# Nanobody substitutions against a MarR family protein

Target, a MarR family protein from Chloroflexota: MAEWSLFTNHANVLLAITRNPDIRLRELAAEVGISERAVKRIVADLERAGYLQRERHGRRNHYQINTEAAVATPIARGVHLGALITALLPMIAQSI

Starting nanobody, numbered sequentially along the chain: EVQLVESGGGLVQAGGSLRLSCVASGITIEGRTMAWYRQPPGNERDWVATIFQSLTNEADSVKGRFTVSRDNAKNTLYLQMNSLEPEDTATYYCWDQRNRIWGQGTLVTVSS

The structures and the effect of each sequence change are computed predictions, not measurements.

## Step 1: Phe52Met

Q: How does the nanobody fare with Phe52Met in CDR2?

A: The modelled interaction gets much weaker than in the starting design, which serves as the reference. Phe52 rests against target Thr18 and Ile65, whereas the methionine variant has no reliable placement. A flexible chain may fill this space less well than a rigid ring.

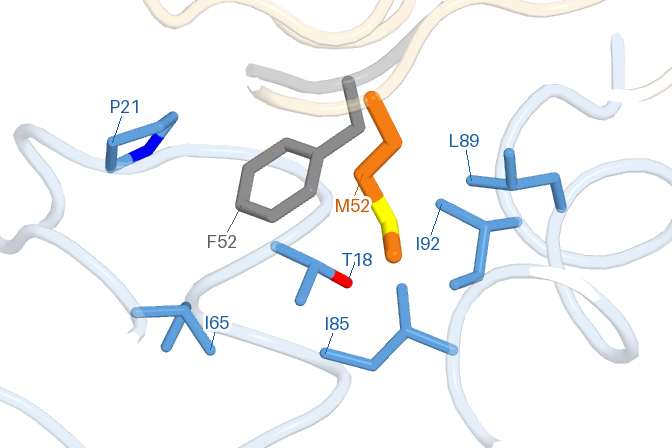
Phe52Met overlaid on the reference pose, with the old side chain gray, the new one orange and target residues, including Thr18 and Ile65, blue. In every panel, a dashed line is a polar contact in that particular model; a bond that most other predictions lack is treated as absent in the text.

## Step 2: Gln53His

Q: What does Gln53His do, one position along?

A: It is expected to hurt badly. Gln53 touches target Ile65, a strand residue, and hydrogen-bonds to its backbone. With histidine, the complex becomes uncertain. The shorter, stiffer side chain perhaps cannot reach that backbone.

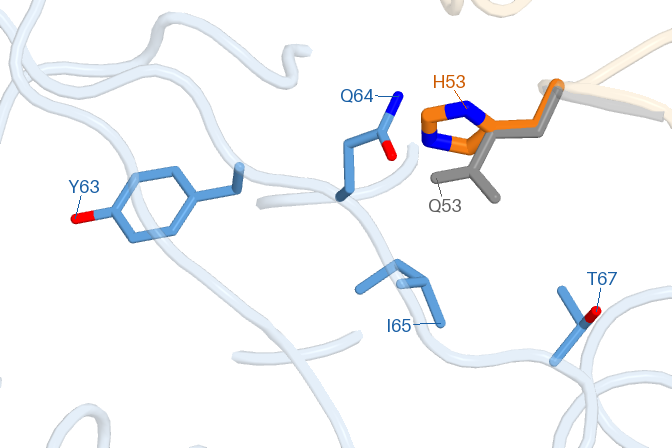
Gln53His overlaid on the reference pose near target Gln64, Ile65 and Thr67.

## Step 3: Thr33Asp

Q: What follows from Thr33Asp in CDR1?

A: A far weaker modelled interaction. Thr33 hydrogen-bonds to the backbone of target Thr18 and touches Ala93; the variant gives no dependable pose. Burying a charge between these helical residues is probably costly.

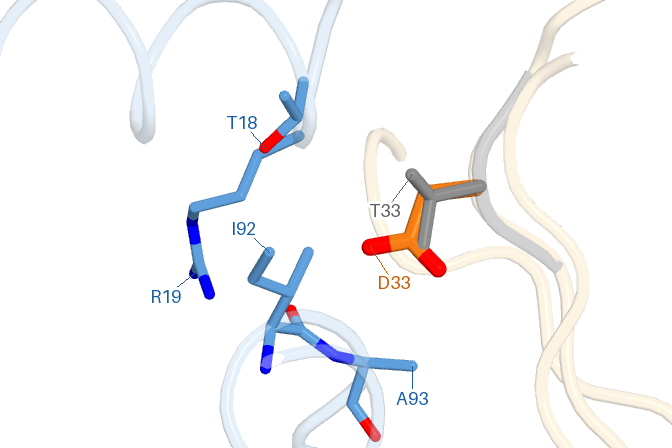
Thr33Asp overlaid on the reference pose near target Thr18 and Ala93.

## Step 4: Phe52Gln

Q: How does Phe52Gln in CDR2 compare with the reference?

A: The modelled interaction weakens sharply, and the nanobody's placement is uncertain. A polar amide seems a poor replacement for the ring that covers target Thr18 and Ile65.

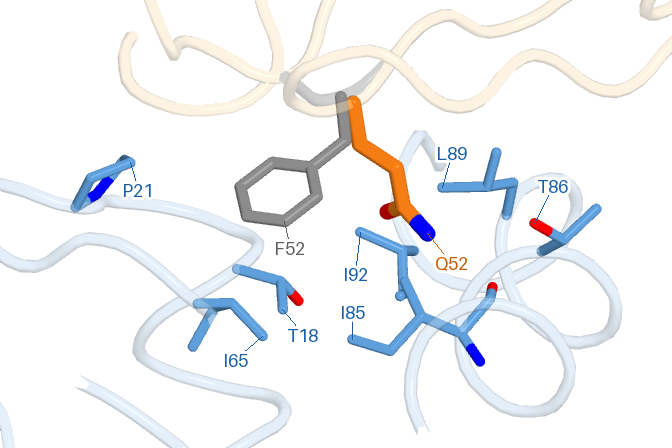
Phe52Gln overlaid on the reference pose near target Thr18, Ile65 and Ile85.

## Step 5: Gln53Asp

Q: What is the effect of Gln53Asp in CDR2?

A: This substitution is expected to hurt greatly, and it yields no trustworthy pose. Aspartate lacks the amide hydrogens with which glutamine can donate a bond to the target's Ile65 backbone. Like histidine, it is also shorter, so reach may matter.

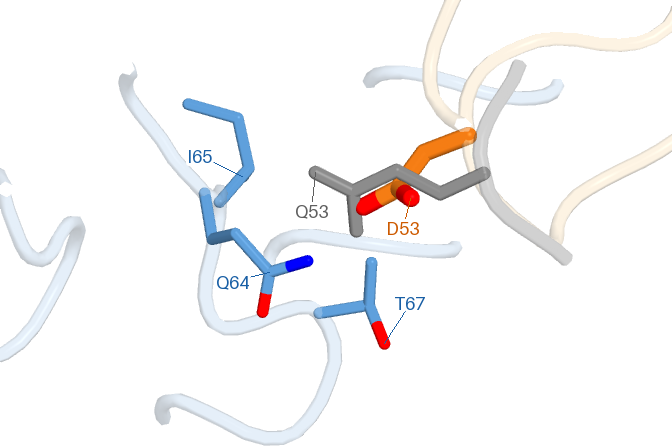
Gln53Asp overlaid on the reference pose near target Gln64, Ile65 and Thr67.

## Step 6: Phe52Leu

Q: What happens with Phe52Leu?

A: The modelled interaction gets far weaker, with no settled arrangement of the two proteins. Leucine is nonpolar, so that property alone appears insufficient beside target Thr18 and Ile65.

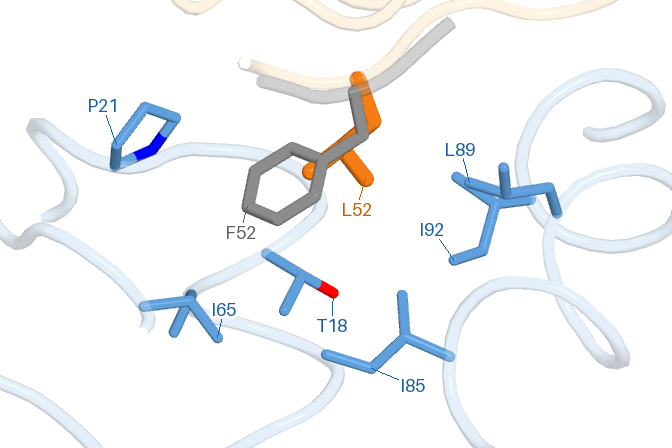
Phe52Leu near target Thr18, Ile65 and Leu89.

## Step 7: Thr33Asn

Q: How does Thr33Asn in CDR1 fare?

A: It is expected to hurt severely, and the pose is unreliable. Asparagine is neutral, so charge alone cannot explain both results here. Like aspartate, it replaces threonine's compact, branched shape with a longer polar group, which may fit badly between target Thr18 and Ala93.

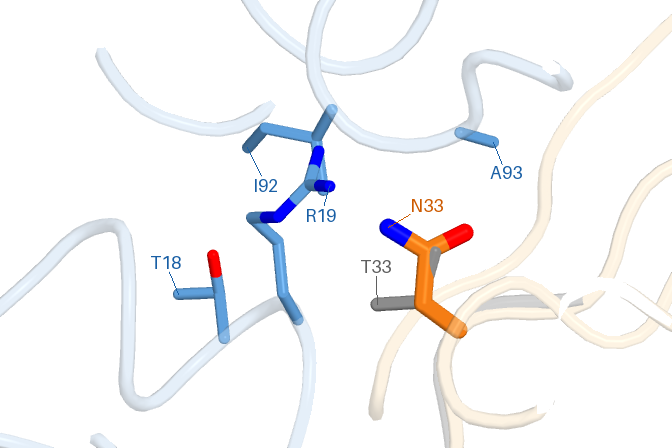
Thr33Asn overlaid on the reference pose near target Thr18, Ile92 and Ala93.

## Step 8: Phe52Ile

Q: What does Phe52Ile do to the design?

A: It greatly weakens the modelled interaction and leaves the placement in doubt. Methionine, glutamine, leucine and isoleucine all lack phenylalanine's broad, flat face, suggesting that target Thr18 and Ile65 favor the ring.

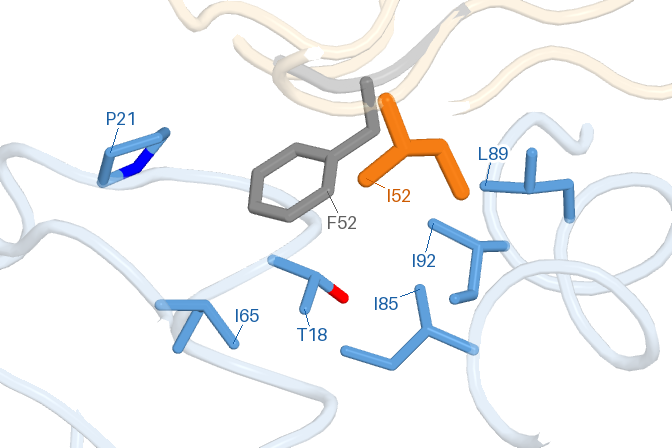
Phe52Ile overlaid on the reference pose near target Thr18, Ile65 and Ile85.

## Step 9: Thr56Gly

Q: What comes of Thr56Gly in CDR2?

A: The modelled interaction becomes much weaker, with no credible pose. Thr56 only grazes target Thr86 and Leu89, so its contacts do not explain the loss. Glycine may loosen the loop that positions the neighboring residues.

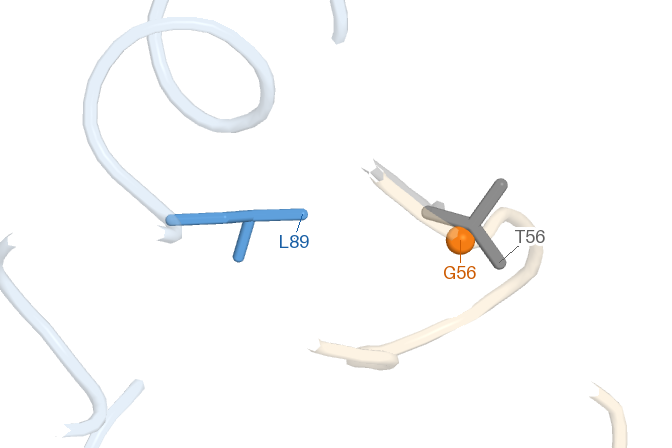
Thr56Gly overlaid on the reference pose near target Leu89.

## Step 10: Thr33Val

Q: How does Thr33Val in CDR1 compare with the reference?

A: The modelled interaction gets stronger, and this variant becomes the reference. Valine gives up the hydrogen bond to target Thr18 but touches Thr18, Ile92 and Ala93. It keeps threonine's shape with a methyl in place of the hydroxyl, which probably suits this largely nonpolar spot.

Elsewhere, binder Phe52 reaches target Ile85, and binder Gln53 gains a hydrogen bond to Thr67 while losing its close fit against Ile65. Binder Asn57 no longer nestles against Thr86, though it still bonds to that backbone.

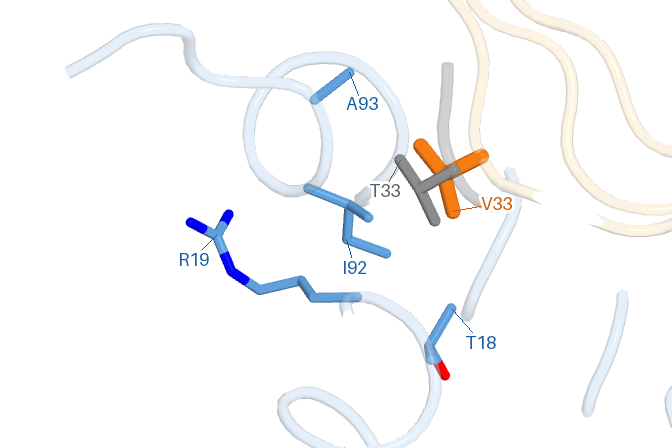
Thr33Val near target Thr18, Ile92 and Ala93.

## Step 11: Asn57Gln

Q: What is the result of Asn57Gln in CDR2?

A: The modelled interaction is essentially unchanged, so the reference keeps Asn57. Both amides hydrogen-bond to the backbone of target Thr86 and touch Leu89. The longer glutamine also reaches Pro90, with no evident benefit.

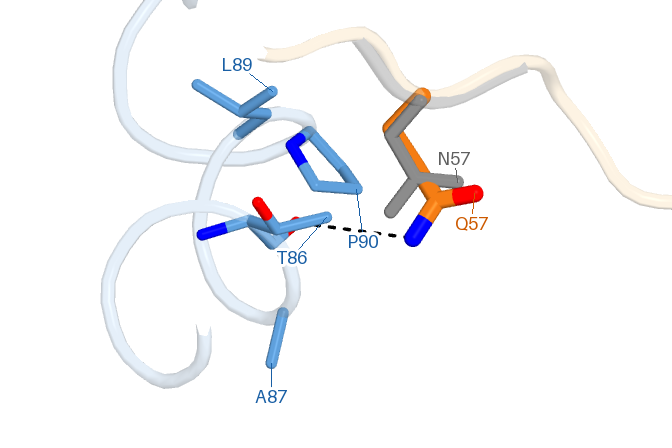
Asn57Gln near target Thr86, Leu89 and Pro90.

## Step 12: Gln97Tyr

Q: How does the design respond to Gln97Tyr in CDR3?

A: The substitution is expected to hurt a great deal. Gln97 lies against target Arg19 and Ala93 and hydrogen-bonds to the Gln94 backbone. The tyrosine variant cannot be placed with confidence, possibly because its ring crowds the space and cannot reproduce that bond.

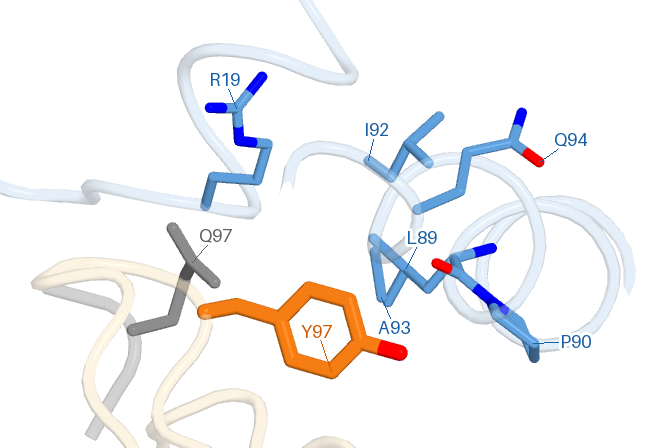
Gln97Tyr near target Arg19, Ala93 and Gln94.

## Step 13: Val33Leu

Q: What happens with Val33Leu in CDR1?

A: The modelled interaction gets much weaker, so valine stays. Leucine touches the same target residues: Thr18, Ile92 and Ala93. However, binder Trp95 loses contact with target Ala93, and binder Arg100 loses a hydrogen bond to the target's Ser95 backbone.

The extra bulk may shift CDR3 away. Leucine, aspartate and asparagine all branch one carbon farther out than valine and threonine, suggesting that shape matters here.

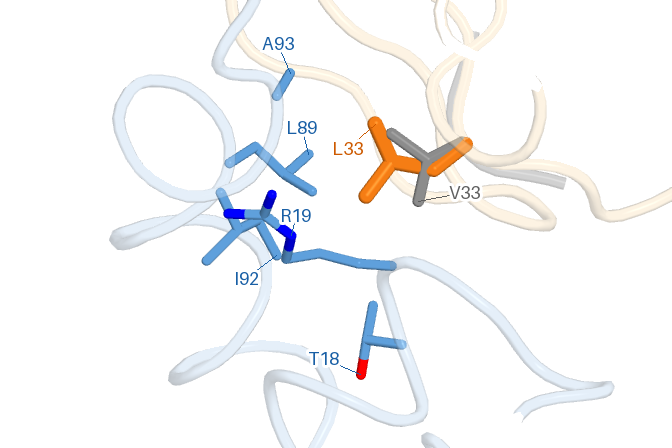
Val33Leu near target Thr18, Ile92 and Ala93.

## Step 14: Thr50Ile

Q: What is the effect of Thr50Ile in CDR2?

A: It is expected to help, and it joins Val33 in the reference. Isoleucine keeps threonine's contacts with target Leu89 and Ala93 and adds Ile92. A larger, nonpolar side chain plausibly covers this hydrophobic helix face better.

Binder Tyr37, Trp47 and Phe52 gain contacts with target Ile96, Ala93 and Leu89, respectively. Meanwhile, binder Val33 loses Ile92 and Ala93, and the hydrogen bond from binder Gln53 to Thr67 disappears.

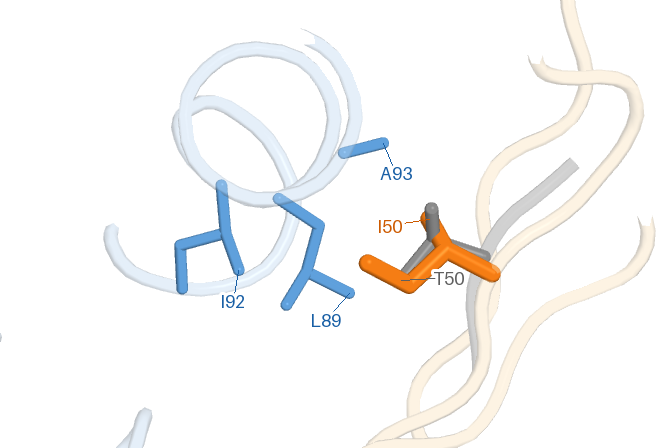
Thr50Ile near target Leu89, Ile92 and Ala93.

## Step 15: Leu55Ala

Q: How does Leu55Ala in CDR2 fare?

A: The modelled interaction weakens greatly, and Leu55 is retained. Leucine spans target Thr67, Gly82 and Ile85, whereas alanine touches only Thr86. Binder Gln53 regains its bond to Thr67, but this apparently cannot offset the lost nonpolar coverage.

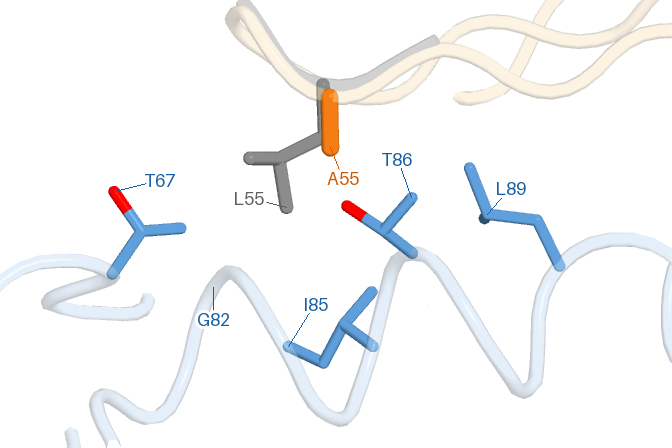
Leu55Ala near target Thr67, Gly82, Ile85 and Thr86.

## Step 16: Arg32Leu

Q: What does Arg32Leu do in CDR1?

A: It strengthens the modelled interaction and is carried forward. Arg32 makes no consistent contact with the target, while leucine settles against Pro21 in a target loop. Proline's nonpolar ring likely suits leucine better than a long, charged side chain.

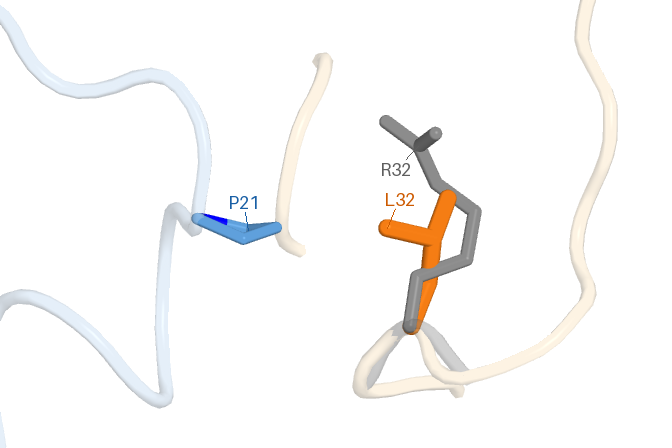
Arg32Leu near target Pro21.

## The resulting design

The best design combines Arg32Leu, Thr33Val and Thr50Ile. Its modelled interaction is far stronger than that of the starting nanobody, and its interface is predicted with confidence.

Final sequence: EVQLVESGGGLVQAGGSLRLSCVASGITIEGLVMAWYRQPPGNERDWVAIIFQSLTNEADSVKGRFTVSRDNAKNTLYLQMNSLEPEDTATYYCWDQRNRIWGQGTLVTVSS

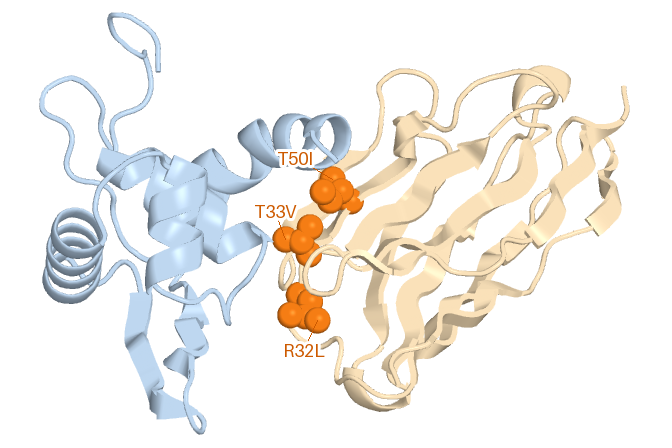
The whole final complex, with the target pale blue, the binder pale orange and the side chains that differ from the start as orange spheres.

## What this target wants from a binder

The predictions favor nonpolar side chains of well-matched size at the center. Binder position 50 benefits from isoleucine against target Leu89, Ile92 and Ala93, and position 33 from compact valine beside Thr18. Phenylalanine at 52 bridges Thr18, Ile65, Ile85 and Leu89. Leucine suits both position 55, over Thr67, Gly82 and Ile85, and position 32, against Pro21.

Around this core, the predictions favor amides: glutamine at binder position 53 for the target's Ile65 backbone, asparagine or glutamine at 57 for the Thr86 backbone, and glutamine at 97, which ends up beside Arg19 and Ile92.

Binder Tyr37, Trp47, Trp95 and Trp102 together cover target Pro90, Ala93 and Ile96, while binder Arg98 hydrogen-bonds to Asn20 and forms a salt bridge with Asp22. These positions are not varied, so their importance is untested.

The predictions argue against nonaromatic replacements at binder position 52, shorter side chains at 53 or 55, aspartate, asparagine or leucine at 33, glycine at 56 and tyrosine at 97.